# Designing a nanobody against a sigma-70 region 4 protein

The target was a bacterial protein containing an RNA polymerase sigma-70 region 4 domain. The binder was a nanobody, whose binding loops are called CDR1, CDR2 and CDR3.

Target sequence: MDWEAKWQKLTPAQRLWLEVFGLQGLPDLDQRKVLSIVDSLPAREARVVRLKYGFEGTSSTLKEIGKKLIRADTGEIGVSKEIARLELKKALHRLKHPRRRKEWEEAKL

Starting nanobody: QVQLVESGGGSVQAGGSLRLSCAASGNTLSRYIVGWFRQAPGKEREGVAALAWGVDMTYYADSVKGRFTVSLDNAKNTVYLQMNSLKPEDTALYYCAARTVGDMDKVADVGGYAYWGQGTQVTVSA

Folding the sequences together gives this model.
């Protein structure tokens, strides 16, 4: 019921579900199946989602995520927060696509 | 796109109660996070309460916990703020606001809300 307490009890899969589908329910989810959906994304987008929603531990901020991504042009570690935000936006858009609807349904427990 | 209209503001003596309403059109409020904000003269707008009805999550600012209750009547597409044990420091212009999901750990931040009502004045006299 309390916002902070409930958010902290949600699984990474449930946090991602809310971001992809909004407030249209909150099912119990098989985390391994959800992570399989995430890892079907382009590698950089998948990494951003895993870090943002806590699939690799504590959730990261977009600034922290940017520090961990590799620049395509130089190979150096570190991109801007804005680039990390764009990667996340692309990832969420791909995850919303109706062609993934069956995989999401199969991830429900 | 959702349009929000607040009502129920007014003047009341300290210790009194008011119920604010936020009627929505254009979309169902159960699809949004709905927040109540207030702004007193000379102060910044602050988050007072928030509701994600579809997932049973509620937020209250420390200054109003135990006194204010947010709820949604889904059939009427209306969110309420029940304000009990009102104090003079609750005097403010109260706003209903709505946002989509995203960055759920910052539900009280003004910047996350895209749709706003016009505001309704609450005045609490000593």
């Amino acid at each position: 019921m309390d916002w902070e307490a409930k958010w902290q009890k949600l699984t990474p899969a449930q946090r991602l579900w809310l971001e992809v589908f909004g407030l249209q329910g909150l099912p119990d989810l098989d985390q391994r199946k959800v992570l399989s959906i995430v890892d079907s994304l382009p590698a950089r987008e998948a990494r951003v989602v895993r870090l943002k929603y806590g699939f690799e531990g504590t959730s990261s901020t977009l600034k922290e995520i940017g520090k961990k991504l590799i620049r395509a042009d130089t190979g150096e570690i570190g991109v801007s927060k804005e680039i990390a935000r764009l990667e996340l936006k692309k990832a969420l858009h791909r995850l919303k696509h109706p062609r993934r609807r069956k995989e999401w349904e199969e991830a429900k427990l | 796109q959702v349009q929000l209209v607040e009502s129920g503001g007014g003047s009341v003596q300290a210790g009194g109660s008011l119920r604010l309403s936020c009627a929505a059109s254009g979309n169902t409020l159960s699809r949004y996070i709905v927040g109540w904000f207030r702004q007193a003269p000379g102060k910044e707008r602050e988050g007072v309460a928030a509701l994600a009805w579809g997932v049973d999550m509620t937020y209250y600012a420390d200054s109003v916990k135990g006194r204010f209750t947010v709820s949604l009547d889904n059939a009427k597409n209306t969110v309420y703020l029940q304000m009990n044990s009102l104090k003079p420091e609750d005097t403010a212009l109260y706003y209903c606001a709505a946002r989509t999901v995203g960055d759920m750990d910052k539900v009280a931040d003004v910047g996350g809300y895209a749709y706003w009502g016009q505001g309704t004045q609450v005045t609490v006299s000593a």

Residues are numbered sequentially along each chain, without an antibody numbering scheme. The starting site lay near the target's N-terminus, spanning Met1, the helical residues Trp3, Lys6, Trp7, Leu18 and Glu19, and a loop bearing Gly22, Leu23 and Leu26. All structures and effects here came from a prediction model's assessment of the interface, and none was measured.

## Design 1: p.Val107Pro

Binder Val107, in CDR3, rested against target Trp3. The nanobody carrying p.Val107Pro was predicted to outperform the starting design, and the mutation was kept. Proline preserved that contact, although binder Val101 lost target Leu18. Proline's ring may have steadied the loop while still offering the indole a nonpolar surface.

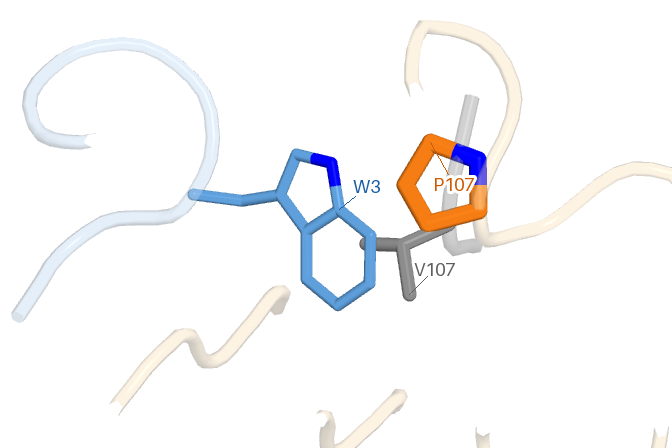
The p.Val107Pro mutation beside target Trp3, with the old side chain gray, the new one orange and target residues blue. In every panel, a dashed line is a polar contact in that particular model; a bond that most other predictions lack is treated as absent in the text.

## Design 2: p.Ser30Ala and p.Ile33Tyr

In CDR1, Ser30 grazed target Leu23 and Ile33 lay against target Trp3. Predicted affinity showed little departure from the best design so far, so neither mutation was kept. Ala30 stayed peripheral, while Tyr33 added target Gly22 and Leu23. Losses elsewhere may have offset this: binder Val101 left Gly22, and Val55 lost its backbone hydrogen bond to target Lys6.

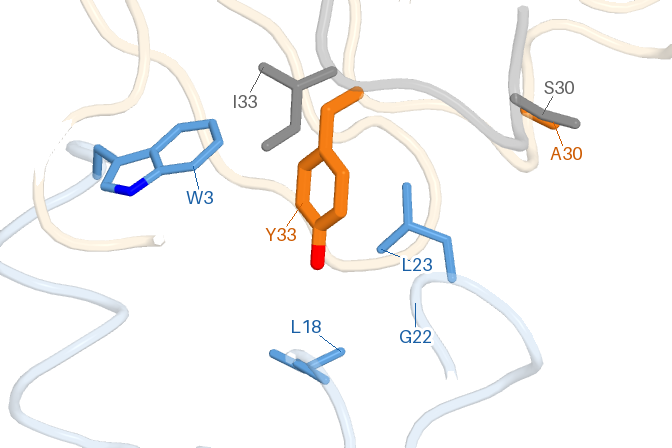
The p.Ile33Tyr and p.Ser30Ala mutations with target Trp3, Gly22 and Leu23.

## Design 3: p.Ala50Tyr

Ala50, in CDR2, made only slight contact with target Trp3. In the model, p.Ala50Tyr was unfavorable for binding and was dropped. Tyrosine came no more firmly into contact. Its bulk may have been hard to accommodate, though the contacts did not explain the decline.

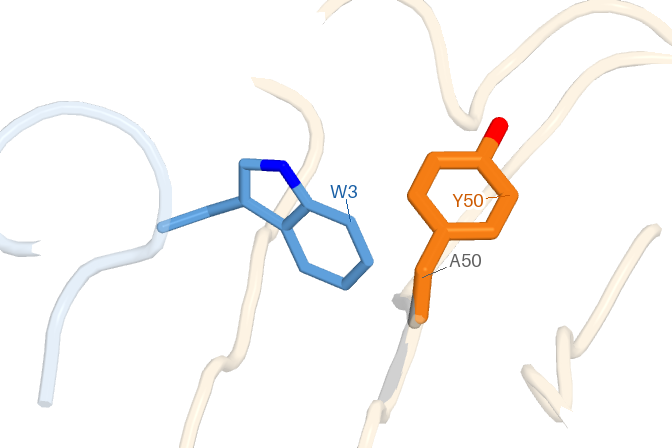
The p.Ala50Tyr mutation near target Trp3.

## Design 4: p.Asp103Leu

In the best design so far, CDR3's Asp103 formed a salt bridge with target Lys52. The model suggested that p.Asp103Leu left affinity about where it was, and it was not kept. The bridge gave way to a backbone hydrogen bond with target Glu19, so the charge appeared dispensable.

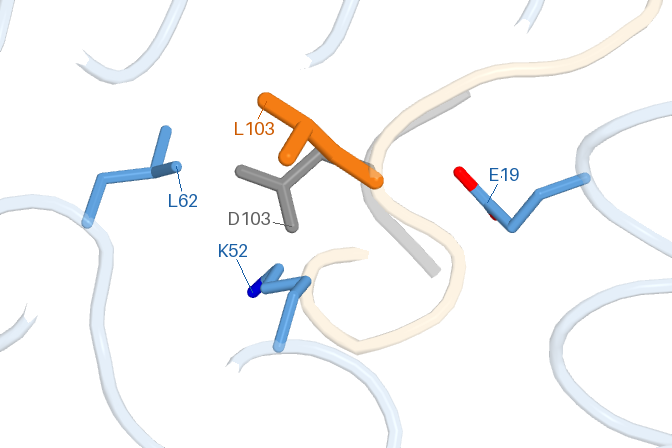
The p.Asp103Leu mutation with target Glu19 and Lys52.

## Design 5: p.Ser30Arg, p.Gly102Leu, p.Asp103Gly and p.Asp105Gly

Binder Ser30 and Gly102 brushed target Leu23 and Glu19, respectively, while both aspartates paired with target Lys52. This variant was predicted to engage the target less strongly than the best design so far and was discarded.

Leu102 reached target Trp3, Trp7, Leu18 and Leu23, and Gly103 made a backbone hydrogen bond to Glu19, but both salt bridges vanished. Arg30 stayed peripheral. Lost charge pairing or a more flexible CDR3 could have outweighed the new packing.

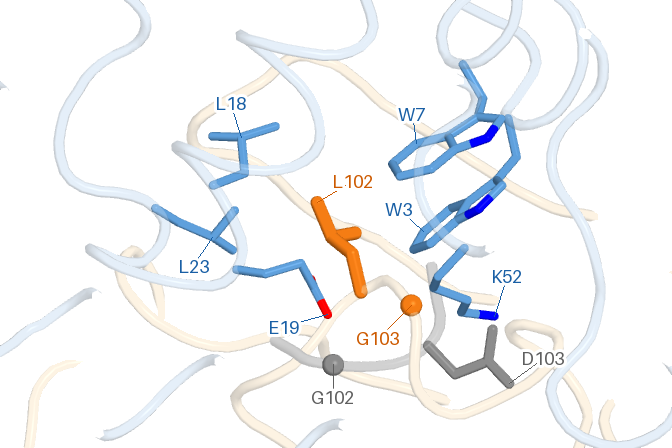
The p.Gly102Leu and p.Asp103Gly mutations with target Trp3, Trp7, Glu19 and Lys52, the old binder overlaid on the new pose.

## Design 6: p.Leu51Met, p.Asp56Tyr, p.Tyr59Lys and p.Asp103Leu

In CDR2, Leu51 skimmed target Trp3, Tyr59 leaned against it, and Asp56 hydrogen-bonded to target Met1's backbone. Asp103 paired with target Lys52. With these mutations, the nanobody was expected to bind more loosely, and none was retained.

Lys59 gained a salt bridge with target Glu4, but Tyr56 lacked aspartate's side-chain bond to Met1. Because p.Asp103Leu alone had been neutral, the CDR2 mutations were the likelier cause.

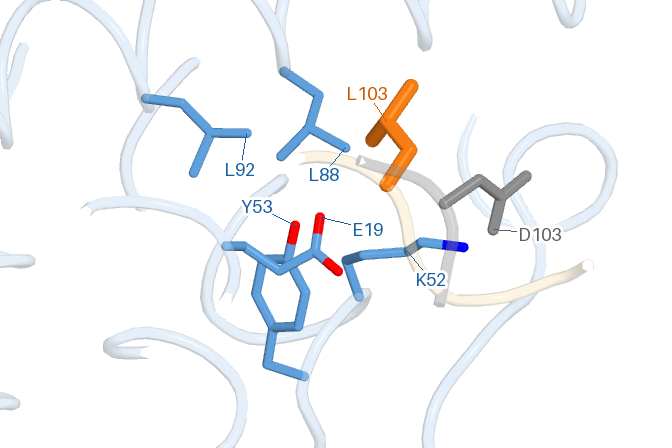
The p.Asp103Leu mutation with target Glu19, Lys52 and Leu88.

## Design 7: p.Val101Trp and p.Gly102His

In CDR3, Val101 contacted target Glu19, Gly22 and Leu23, while Gly102 only brushed Glu19. The double mutant was predicted to outperform the best design so far and replaced it.

Trp101 spanned target Trp3, Trp7, Leu18, Glu19 and Leu23, and His102 hydrogen-bonded to Glu19. Binder Met104 gave up target Trp7. A broad indole plausibly suited this largely hydrophobic patch, although this design could not separate the two mutations.

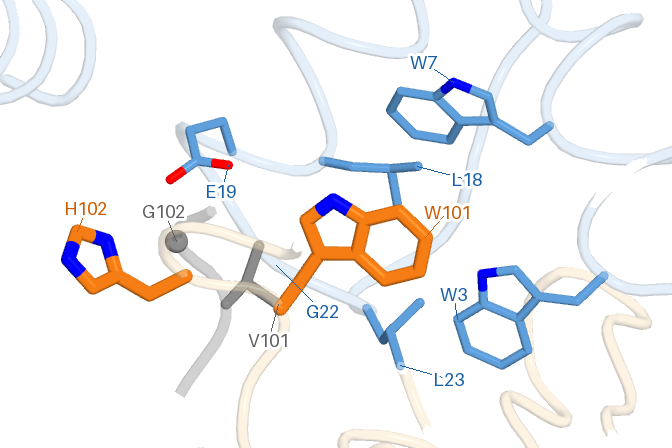
The p.Val101Trp and p.Gly102His mutations with target Trp3, Trp7, Leu18, Glu19 and Leu23.

## Design 8: p.Asp103Met

Binder Asp103 now made a backbone hydrogen bond to target Glu19. Computed affinity for p.Asp103Met stayed close to the best design so far, which was retained. Methionine kept that bond and reached target Arg85, Leu88 and Lys89, while Trp101 replaced His102 in bonding to Glu19. The added packing apparently contributed little.

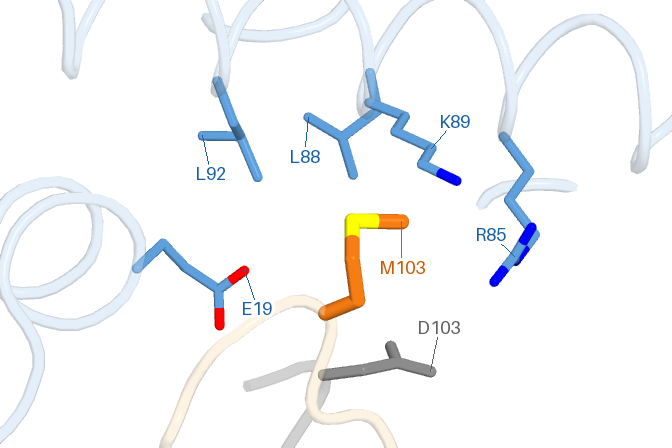
The p.Asp103Met mutation with target Glu19, Arg85, Leu88 and Lys89.

## Design 9: p.Val55Leu and p.Trp101Pro

CDR2's Val55 sat against target Leu23 and Leu26, and Trp101 covered the hydrophobic patch. The pair was highly unfavorable for predicted binding and was rejected. Leu55 added target Leu18 and a backbone bond to Lys6, but Pro101 could not reach target Trp3 or Trp7. Losing that aromatic packing probably mattered more.

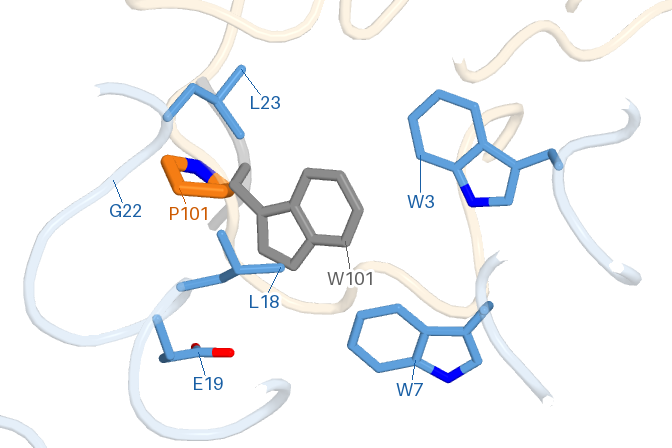
The p.Trp101Pro mutation with target Trp3, Trp7, Leu18 and Leu23.

## Design 10: p.Ser30Tyr, p.Tyr59Met, p.Trp101Met and p.Met104Ile

Binder Ser30 grazed target Leu23, while Tyr59, Trp101 and Met104 all contacted target Trp3. The model suggested that these mutations left affinity far lower, and they were dropped. Met59 kept Trp3 and Ile104 reached target Trp7 and Leu18, but Met101 missed both tryptophans. The absent indole was again a plausible, though unisolated, cause.

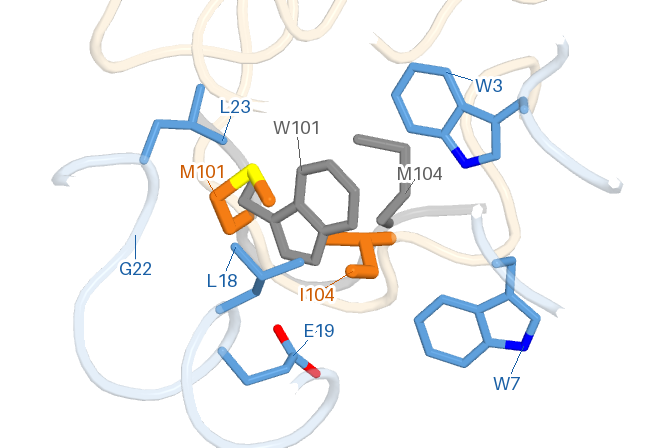
The p.Trp101Met and p.Met104Ile mutations with target Trp3, Trp7 and Leu18.

## Design 11: p.Tyr32Thr and p.Tyr59Thr

CDR1's Tyr32 lightly touched target Leu23, and Tyr59 flanked target Trp3. This variant was predicted to engage the target far less strongly and was set aside. The model could not place it reliably, so new contacts were unknown. Either ring might have supported the interface or the loops' shape.

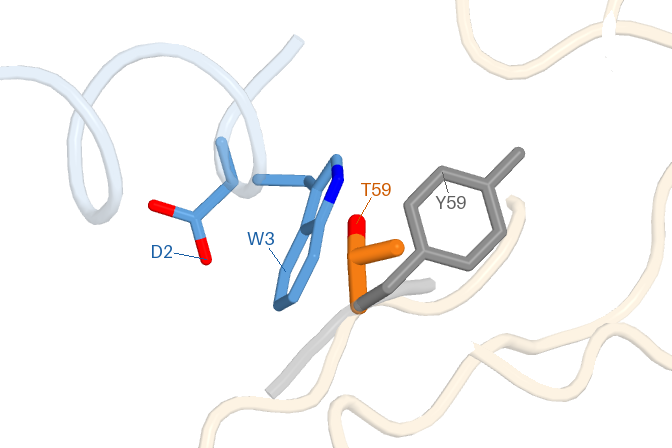
The p.Tyr59Thr mutation near target Asp2 and Trp3.

## Design 12: p.Asp56Tyr

Binder Asp56 held target Met1's backbone through both its own backbone and its side chain. With p.Asp56Tyr alone, the nanobody was expected to bind more loosely, so aspartate stayed. Only the bond between backbones survived, suggesting that the short carboxylate was a useful hydrogen-bond acceptor here.

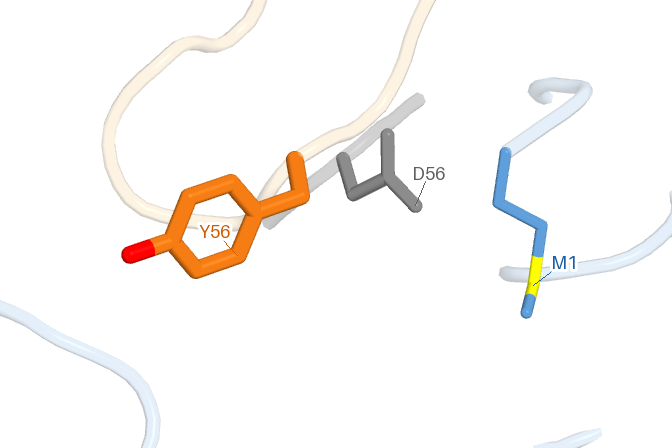
The p.Asp56Tyr mutation beside target Met1.

## Design 13: p.Leu51Ala and p.Val55Phe

Binder Leu51 skimmed target Trp3, and Val55 contacted target Leu23 and Leu26. The double mutant fell far short of the best design so far in predicted binding and was discarded. Phe55 added target Leu18 and Gly22, but binder Trp101 lost target Trp3 and Trp7. Phenylalanine may have crowded out the indole, or Ala51 may have weakened CDR2's support.

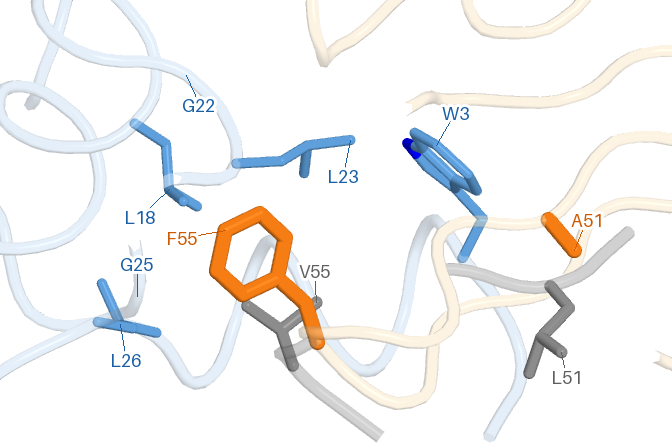
The p.Val55Phe and p.Leu51Ala mutations with target Trp3, Leu18, Gly22, Leu23 and Leu26.

## Design 14: p.Ser30Trp, p.His102Gly, p.Asp103Met and p.Ala108Thr

Binder Ser30 grazed target Leu23, His102 and the Asp103 backbone hydrogen-bonded to target Glu19, and CDR3's Ala108 had no lasting contact. Predicted affinity improved over the best design so far, and all four mutations were kept.

Met103 lay against target Leu88 and Lys89, while Trp30 and Thr108 added no firm contact. Trp101 gained target Gly22 and a hydrogen bond to Glu19, and Val55 reached target Leu18. Restoring Gly102 may have let the indole settle, but no single mutation could be credited.

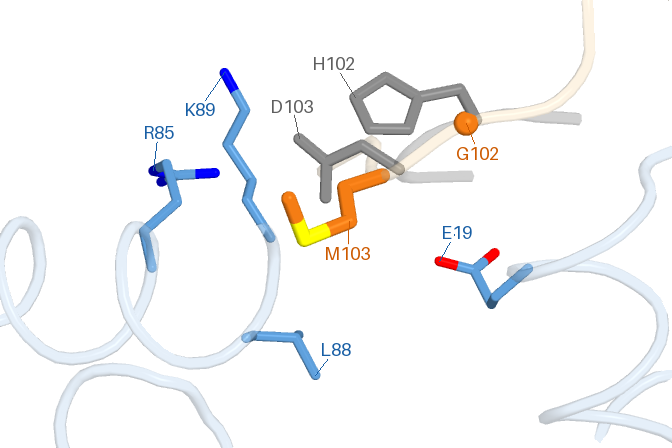
The p.Asp103Met and p.His102Gly mutations with target Glu19, Leu88 and Lys89.

## Design 15: p.Trp101Ile

Binder Trp101 now contacted target Trp3, Trp7, Leu18, Glu19, Gly22 and Leu23. In the model, p.Trp101Ile was strongly unfavorable for binding and was rejected. Isoleucine merely brushed the target from Glu19 to Gly22. Hydrophobicity alone seemed insufficient without the indole's reach and hydrogen-bond donor.

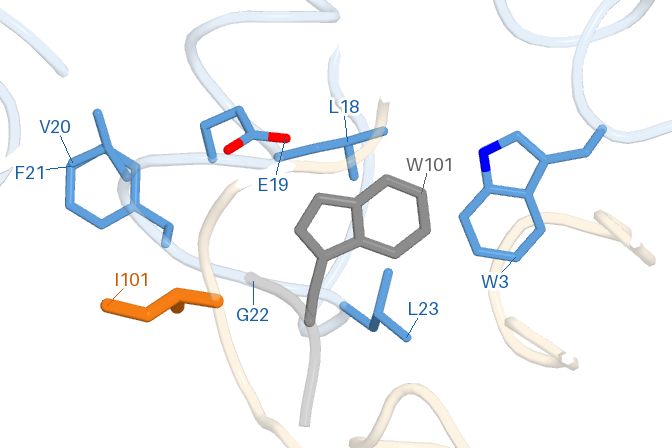
The p.Trp101Ile mutation with target Trp3, Leu18, Glu19, Gly22 and Leu23.

## Design 16: p.Trp101Pro

Binder Trp101 again started across the patch, hydrogen-bonded to target Glu19. The model suggested that p.Trp101Pro left affinity much lower, and tryptophan stayed. Proline kept only target Gly22, and binder Val55 lost target Leu18 and Leu26. The small ring probably left the patch poorly covered.

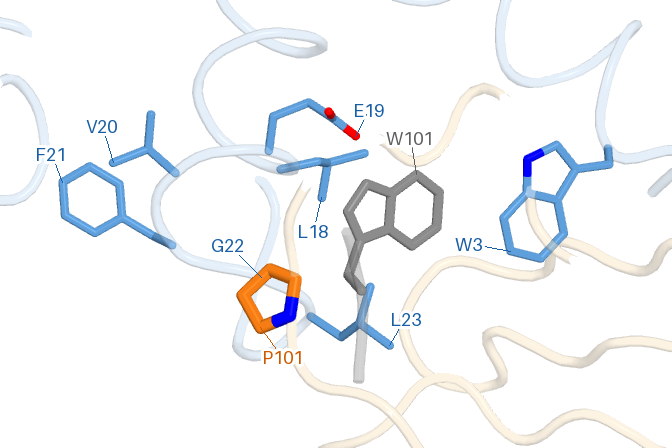
The p.Trp101Pro mutation with target Trp3, Leu18, Glu19, Gly22 and Leu23.

## What this target wants from a binder

Design 14 was best overall, with far stronger predicted binding than the start and a confidently modelled interface. It carried p.Ser30Trp, p.Val101Trp, p.Asp103Met, p.Val107Pro and p.Ala108Thr.

Final nanobody: QVQLVESGGGSVQAGGSLRLSCAASGNTLWRYIVGWFRQAPGKEREGVAALAWGVDMTYYADSVKGRFTVSLDNAKNTVYLQMNSLKPEDTALYYCAARTWGMMDKPTDVGGYAYWGQGTQVTVSA

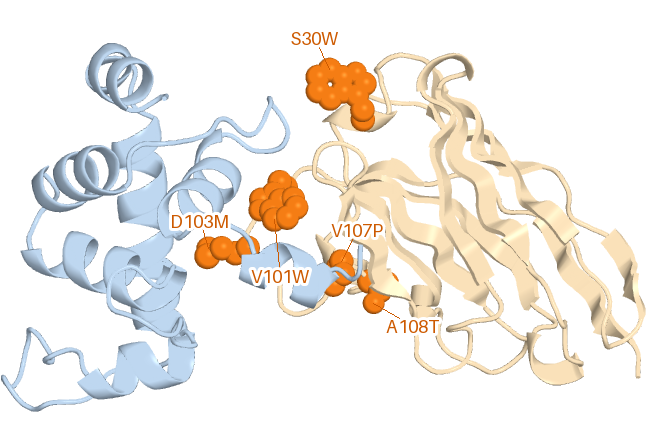
The final complex, with the target pale blue, the binder pale orange and side chains that differ from the start as orange spheres.

The predictions favored tryptophan at binder position 101, spanning the hydrophobic patch and hydrogen-bonding to target Glu19. They favored surrounding target Trp3 with nonpolar surface, supplied by binder Ile33, Ala52, Met57, Tyr59, Met104 and Pro107. Binder Asp56 and Thr58 anchored the target's N-terminal backbone through hydrogen bonds, while Val55 met target Leu18, Leu23 and Leu26. Position 103 tolerated aspartate, leucine or methionine.

The predictions argued against smaller side chains at 101 and tyrosine at 50 or 56. Enlarging Val55 or replacing Tyr32 or Tyr59 also looked risky, though these were tested only in combinations. Added contacts often brought no predicted gain, especially when the packing against target Trp3 and Trp7 was disturbed.